Biochemist: The site on this DUF2442 domain-containing protein from Candidatus Accumulibacter mixes acidic and basic side chains with hydrophobic patches and exposed backbone. How can an antibody Fv satisfy the polar groups while covering the greasy ones?

The target sequence is: MESVVRVVPKDGYLLELWFNTGDHRLFDARPYLQKGVFTRLQNVALFKQAYVALDTVCWPGDLDIAPETLFDRSTPLQTD

The starting Fv is: VH: QVQLVQSGAEMKKPGSSVKVSCKASGGISKLSALDWVRQAPGQGLEWMGGIDAVLDTAKYAEKFQGRLTITADRATNTAYMELSSLRFEDTAIYYCARVTMSIDRGRRRQYWGQGTLVTVSS VL: DIVMTQSPLSLPVTPGEPASISCRSNQSLVDSFGDNYLNWYLQRPGQSPQVLIYFNSYRAPGVPDRFSGSGSGTDFTLKISRVEAEDVGVYYCMQELQEPYTFGPGTKVDIK

This is the structural model for those sequences.
């Protein structure tokens, strides 16, 4: 159901997310930075290489977070 | 689908080095999450280290620090491990693999090379 | 390092009957979101290992639904609801919570 259509990585390990539902949300990746393969995202240059693939946010090395997790763990942004 | 193809079996003497290659094919050109795992005869699996090709860095289990070097060549989609100062107990099958998973409800697949037997004998 | 143990180390089975393999870690593998960083692999005779279950909950593509994972934290169980002849091999649990990633010693499943 939830599908990411656009991502913009921000300072402080934040991701600005747009979903196919029209939702615009902010995701904090910091809780993941101490976990297994996601510790590689502590490198800011790698974190900033986030991109959309497979209907979600991916990073080089086939790292991704499920789009449901991104939706459920993010907070709404109101830009209008 | 990713296929990992490793170089062939090696016979080595104690004190020498071995270099094993692992070529990725089948639509994956990234080498940023590739691991090396070995299995001594009749024994279990042991993670040796891995590489992050984006950072051009490798991580090693402490027991291999100082004699294991992991590298990658992005132009050929090939990773390498080199293990120096070989001992008899280094006789094992060496696998390149992506042993970790992302949390994506099964969108990722793990991949294992076919293994490379390295025999250390005098 | 996180130490992984398995029991039994050898498990003779009869086709058609259930089987269970236990895996324990000396540290919790569950995170604050409830995810367990615990994978199960099968190594069939003469083959490379292959993943069966990842994050204790998800079957890898092509894995039959007779395989399931249960447990959380430090205690995990792989269940085979009805063993088939093709299920023989060595089963490993593995943690991917922190480096160095570590495997259990393996459980050899054989037809008796």
């Amino acid at each position: 159901m939830e599908s990411v259509v656009r991502v913009v990585p921000k300072d402080g390990y934040l991701l600005e997310l747009w979903f196919n539902t029209g939702d615009h949300r902010l995701f904090d990746a910091r809780p993941y930075l101490q976990k297994g393969v996601f510790t590689r995202l502590q490198n800011v240059a790698l974190f900033k290489q986030a991109y959309v693939a497979l209907d979600t946010v991916c990073w080089p090395g086939d790292l991704d977070i499920a789009p449901e997790t991104l939706f459920d763990r993010s907070t709404p942004l109101q830009t209008d | 689908q990713v296929q990992l193809v490793q170089s062939g079996a090696e016979m080595k003497k104690p004190g020498s080095s071995v270099k094993v290659s692992c070529k990725a094919s089948g639509g994956i050109s990234k080498l940023s999450a590739l691991d090396w795992v070995r299995q001594a005869p009749g024994q279990g699996l042991e993670w040796m280290g891995g590489i992050d090709a984006v950072l051009d860095t490798a991580k090693y289990a402490e027991k291999f620090q100082g004699r294991l070097t992991i590298t990658a060549d992005r132009a050929t989609n090939t990773a390498y491990m080199e293990l120096s100062s070989l001992r008899f107990e280094d006789t094992a099958i060496y696998y390149c693999a992506r042993v970790t998973m992302s949390i994506d409800r099964g969108r990722r697949r793990q991949y294992w090379g076919q293994g490379t037997l390295v025999t250390v004998s005098s | 390092d996180i130490v992984m143990t398995q029991s039994p180390l050898s498990l003779p089975v009869t086709p058609g009957e259930p089987a269970s393999i236990s895996c324990r870690s000396n540290q919790s593998l569950v995170d604050s979101f409830g995810d367990n960083y615990l994978n199960w692999y099968l190594q069939r005779p003469g083959q490379s290992p292959q993943v069966l279950i990842y994050f204790n909950s998800y079957r890898a593509p092509g894995v039959p639904d007779r395989f399931s994972g249960s447990g959380s934290g430090t205690d995990f169980t792989l269940k085979i609801s009805r063993v088939e002849a093709e299920d023989v091999g060595v089963y490993y649990c593995m943690q991917e919570l922190q480096e160095p990633y570590t495997f259990g010693p393996g459980t050899k499943v054989d037809i008796k």

Structural biologist: Every structure and binding effect here comes from a computer model, with nothing measured. Numbering runs sequentially along each chain; H: and L: mark the antibody's heavy and light chains, and unprefixed residues are the target's. Initially, CDR-H1 and CDR-H2 lie near R40, P60 and G61, CDR-H3 brings arginines to D62, D64 and E68, and CDR-L1 meets Y32, K35 and R73. Each candidate is made from the running best and compared with it.

Biochemist: Start with H:S32->W. The serine hydrogen-bonds to R40 through its own backbone, and to the backbone of G61. Is this swap worth pursuing?

Structural biologist: No, it is predicted to bind worse. The model cannot place the variant reliably, but an indole is probably too bulky so close to the target's backbone.

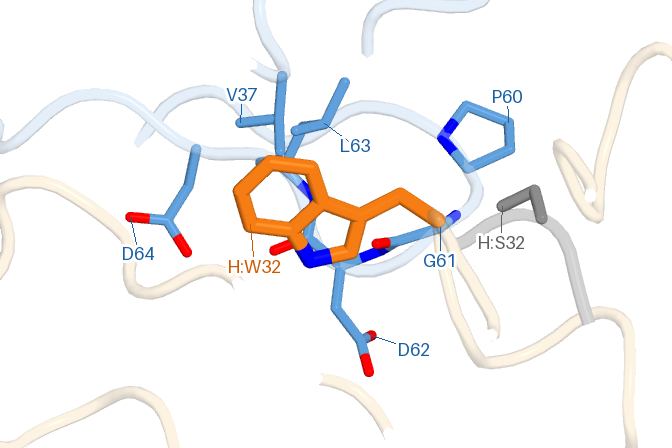
H:S32->W overlaid on the earlier pose near P60, G61 and D62, with the old side chain gray, the new one orange and target residues blue. Each close-up shows one of several predicted models, with close polar atoms joined by dashes; a bond that most other predictions lack is treated as absent in the text.

Biochemist: In L:D31->E, the original aspartate lies against K35 and forms a salt bridge with it. Is binding preserved?

Structural biologist: No, predicted binding is reduced, and no dependable pose emerges. The charge is unchanged, so the extra methylene may misplace the carboxylate or disturb CDR-L1.

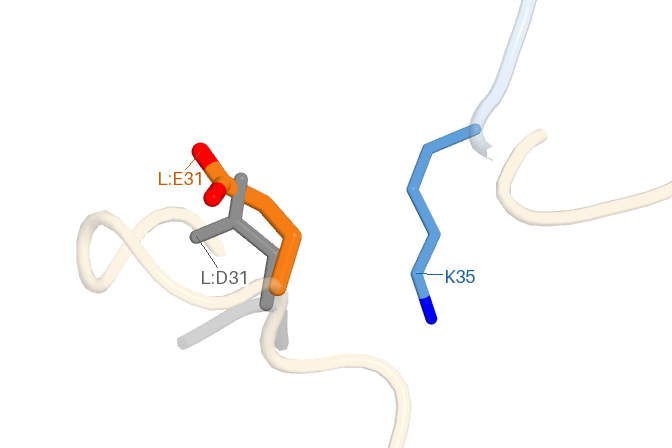
L:D31->E beside K35.

Biochemist: H:S32->G revisits the serine that bonds to R40 and G61. Is binding up, down or flat?

Structural biologist: Up, in the prediction, so this becomes the running best. Glycine only grazes R40 and G61, so the contacts don't explain the gain. Taken with the tryptophan result, it suggests that spare room or backbone freedom matters more here than those hydrogen bonds.

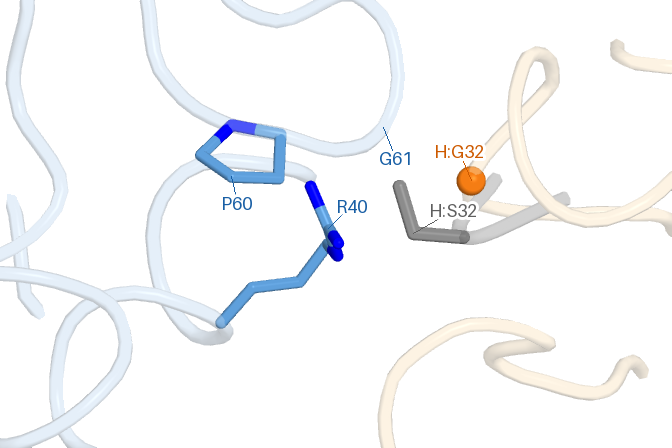
H:S32->G near R40, P60 and G61.

Biochemist: H:R108->Y replaces an arginine that hydrogen-bonds to the backbone of D62. Does it merit pursuing?

Structural biologist: No, the model expects weaker binding and leaves the pose uncertain. A flexible, positive side chain plausibly suits this acidic stretch better than a neutral ring.

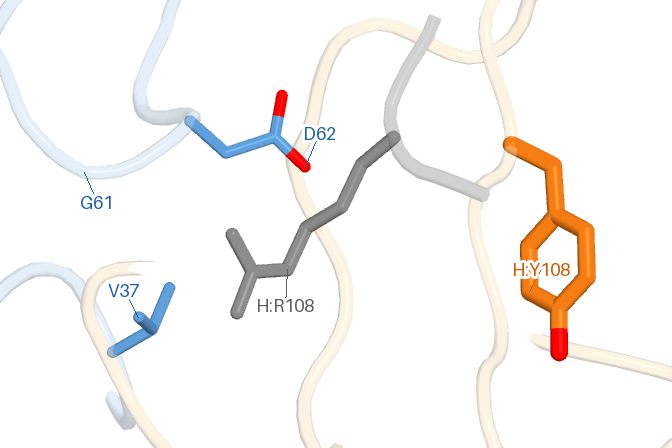
H:R108->Y near V37, G61 and D62.

Biochemist: With H:L31->P, the outgoing leucine just brushes G61 and D62. Does binding hold?

Structural biologist: No, it is predicted to fall sharply, with no trustworthy placement. Such light contact hardly accounts for that. I suspect CDR-H1 changes shape, since proline restricts the backbone and lacks an amide hydrogen.

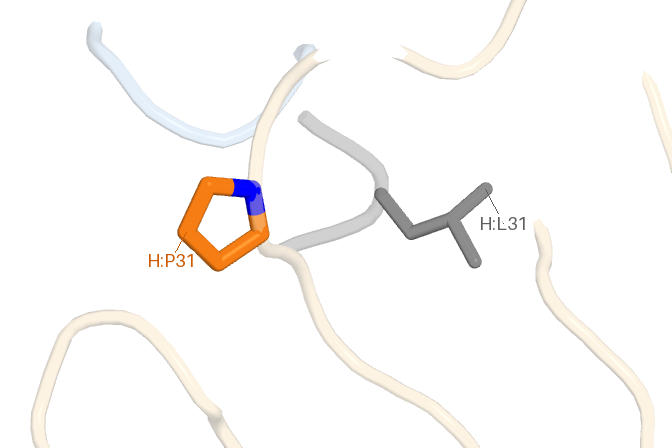
H:L31->P overlaid on the earlier pose, with no target residue close enough to show.

Biochemist: Now H:K59->D/H:I103->L. The lysine scarcely reaches T39, and the isoleucine rests on Y32. Up, down or flat?

Structural biologist: Computed binding is up, and both swaps join the running best. H:D59 has no lasting target contact, while H:L103 covers both Y32 and F38 and makes a backbone-to-backbone hydrogen bond with A66. Nearby, H:S102 gains a hydrogen bond to the backbone of D64, H:R105 one to T69, and H:R107 a salt bridge with E68. Leucine's shape may seat CDR-H3 better against the aromatic rings, but neither swap is tested alone, so the credit is shared.

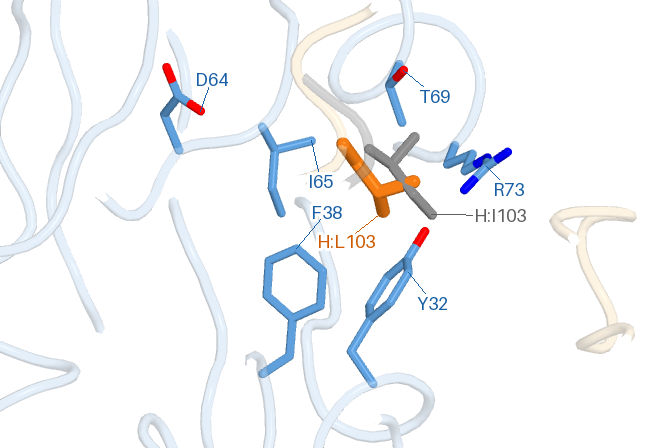
H:I103->L among Y32, F38, D64 and I65.

Biochemist: H:T100->I changes a threonine that sits against V37. Is that worth taking further?

Structural biologist: No, modelled binding is worse. Isoleucine still meets V37, and contacts even appear elsewhere: H:R98 hydrogen-bonds to the backbone of D62, H:R108 pairs with D64, and L:Y101 touches G36. These don't explain the loss; perhaps threonine's smaller size or its hydroxyl suits the loop.

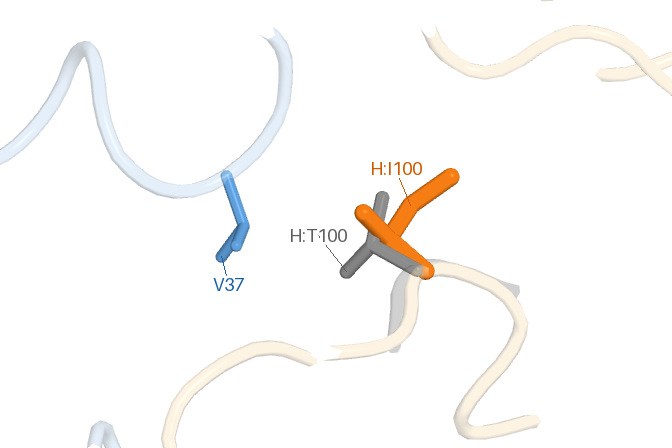
H:T100->I beside V37.

Biochemist: H:V99->S alters a valine with no consistent target contact. Is binding retained?

Structural biologist: No, the predicted loss is large, and the binding arrangement is unresolved. The valine may support the base of CDR-H3 from within the antibody, a job that small, polar serine would do poorly.

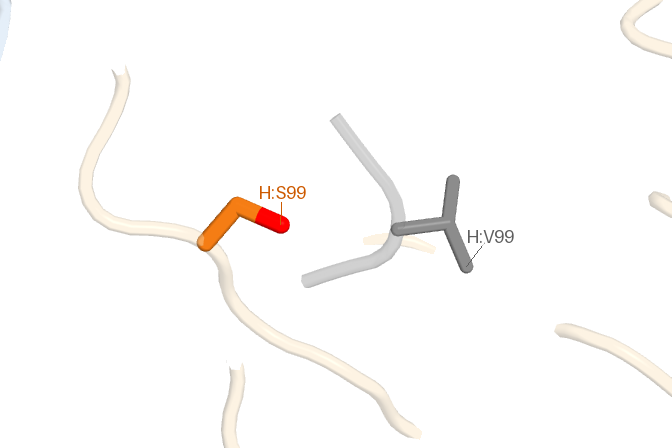
H:V99->S overlaid on the earlier pose, with no target residue near enough to draw.

Biochemist: H:A33->V also changes a residue without regular target contact. Which way does binding go?

Structural biologist: Up, by the model's estimate, and the running best takes on the swap. Valine now reaches R40. Arginine has a hydrocarbon stem as well as a charge, and the added methyl groups probably fill space alongside it.

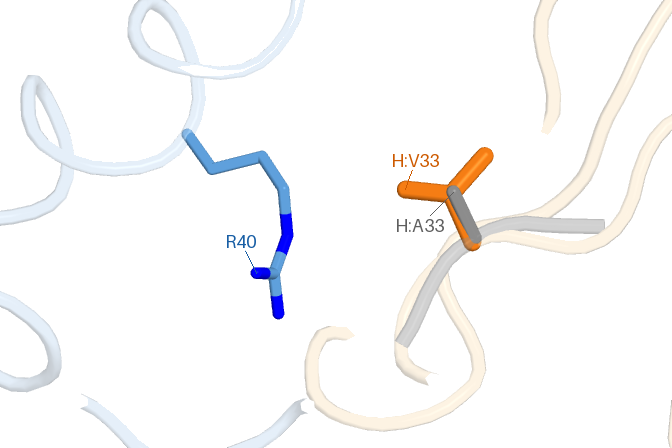
H:A33->V beside R40.

Biochemist: Consider H:L31->G/H:L55->F. H:L31 skims G61 and D62, while H:L55 nestles against N43 and L46. Is the pair worth pursuing?

Structural biologist: No, it is expected to bind far worse, and no convincing complex forms in the model. Glycine might loosen CDR-H1, fitting the idea that leucine helps shape it, or phenylalanine might crowd N43 and L46. This candidate cannot separate those effects.

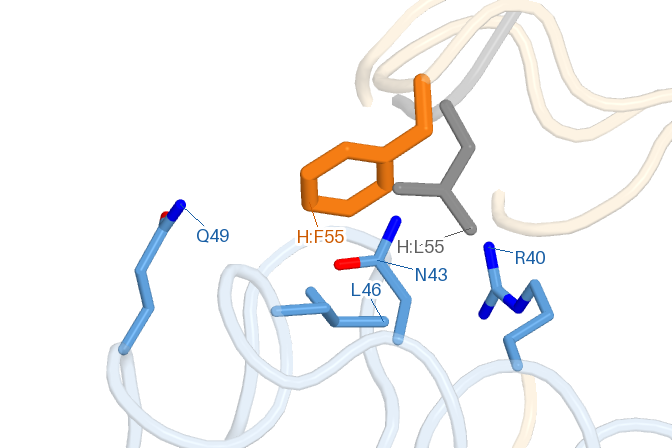
H:L55->F near R40, N43, L46 and Q49.

Biochemist: H:V99->S comes up again, now with H:V33 present. The valine at H:99 still has no stable hold on the target. Is binding preserved here?

Structural biologist: No, predicted binding again drops steeply, without a reliable pose. Seeing this in both backgrounds is consistent with a structural role for H:V99.

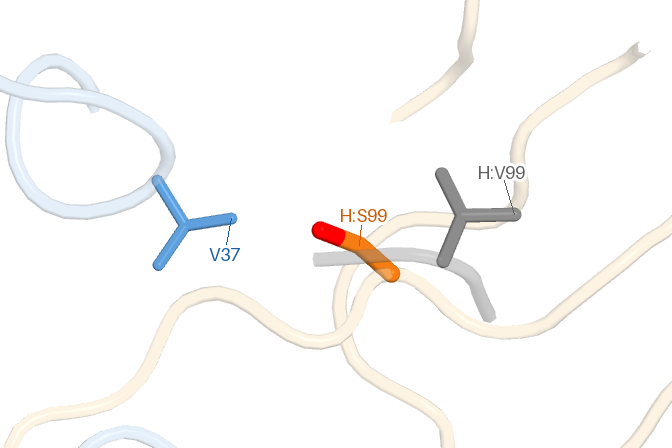
H:V99->S near V37.

Biochemist: H:V99->S/H:R107->S combines that swap with replacement of the arginine salt-bridged to E68. Up, down or flat?

Structural biologist: Far down in the calculation, with the docking uncertain. Losing the charge pair could contribute, but H:V99->S alone already gives a large predicted loss, so we learn little about H:R107.

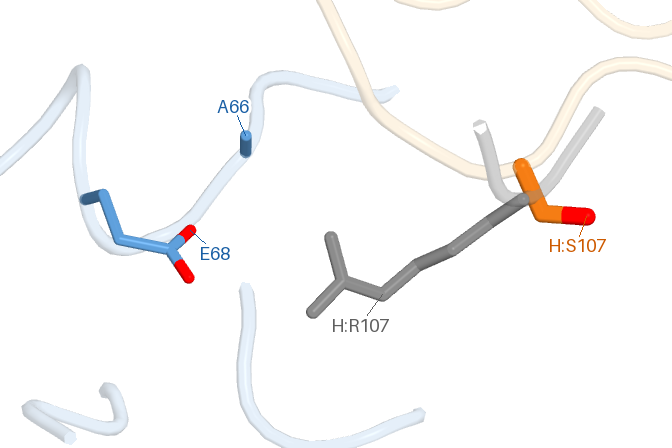
H:R107->S near A66 and E68.

Biochemist: What about H:T100->I on the present running best, where threonine still contacts V37? Worth pursuing?

Structural biologist: No, the prediction is for poorer binding. Isoleucine touches G36 as well as V37, but the hydrogen bond from H:S102 to D64 disappears, as does the backbone bond between L:L97 and G36. Extra bulk may nudge the neighboring loops, although the earlier isoleucine candidate fares worse without those losses, so they cannot be the whole explanation.

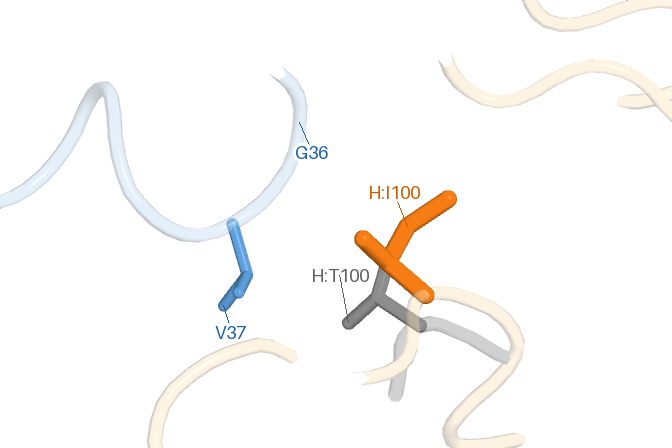
H:T100->I beside G36 and V37.

Biochemist: In H:D52->G, the aspartate being replaced leans on R40 and makes a salt bridge to it. Does binding survive intact?

Structural biologist: No, it is predicted to be greatly reduced, and the model settles on no clear pose. Glycine likely leaves R40 without its countercharge, and may also make CDR-H2 floppier.

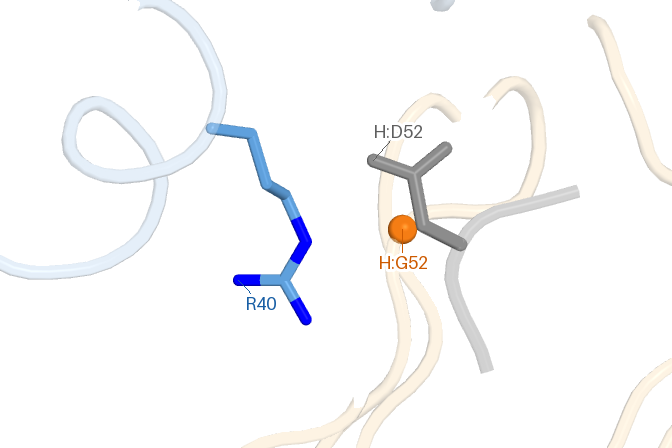
H:D52->G beside R40.

Biochemist: H:V54->W replaces a valine lying on P60. Is binding up, down or flat?

Structural biologist: Predicted binding is up, making this the running best. Tryptophan keeps P60 and extends over L46 and Q49. H:R98 gains close contact with D62, while H:S102 loses a hydrogen bond to D64. The broad ring probably buries nonpolar surface that valine cannot reach.

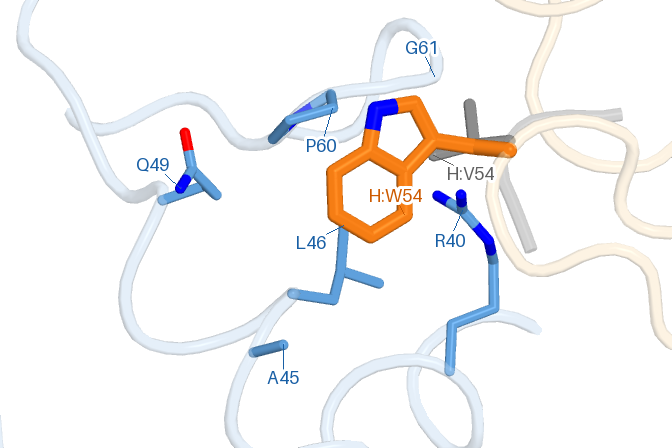
H:V54->W near L46, Q49 and P60.

Biochemist: Which design is best overall?

Structural biologist: That one, carrying H:S32->G/H:A33->V/H:V54->W/H:K59->D/H:I103->L. It is predicted to bind far better than the starting Fv, though confidence in its interface is only moderate.

Its sequence is: VH: QVQLVQSGAEMKKPGSSVKVSCKASGGISKLGVLDWVRQAPGQGLEWMGGIDAWLDTADYAEKFQGRLTITADRATNTAYMELSSLRFEDTAIYYCARVTMSLDRGRRRQYWGQGTLVTVSS VL: DIVMTQSPLSLPVTPGEPASISCRSNQSLVDSFGDNYLNWYLQRPGQSPQVLIYFNSYRAPGVPDRFSGSGSGTDFTLKISRVEAEDVGVYYCMQELQEPYTFGPGTKVDIK

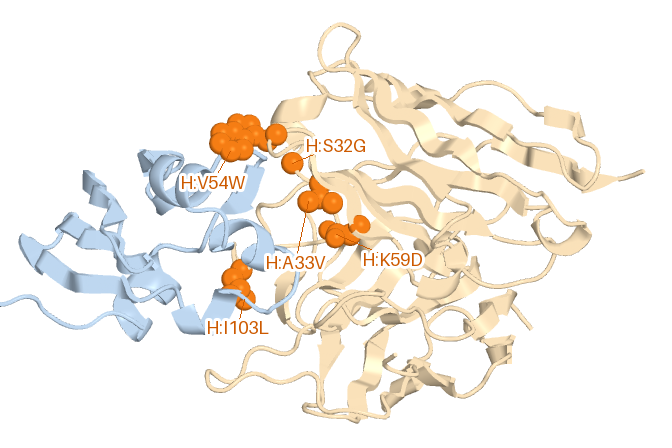
The whole final complex, with the target pale blue, the binder pale orange and side chains that differ from the start as orange spheres.

Biochemist: So what does this target want from a binder?

Structural biologist: The predictions favor hydrophobic side chains fitted to particular patches: a broad aromatic at H:54 over L46, Q49 and P60, valine at H:33 against R40, and leucine at H:103 on Y32 and F38, though that leucine arrives together with H:D59. They also favor keeping H:D52 opposite R40, the short acid L:D31 beside K35, and H:R108 at the backbone of D62.

Other modelled contacts are never tested in isolation: H:R98 pairs with D62, H:R105 bonds to T69, H:L55 covers N43 and L46, and L:F33 lies on P31, Y32 and R73. H:D104 remains near the like-charged D64, at unknown cost.

Where the loops may need their shape or some clearance, the predictions favor glycine at H:32, leucine at H:31, valine at H:99 and threonine at H:100. They argue against tryptophan at H:32, proline at H:31, serine at H:99, isoleucine at H:100, and removing the acid that faces R40.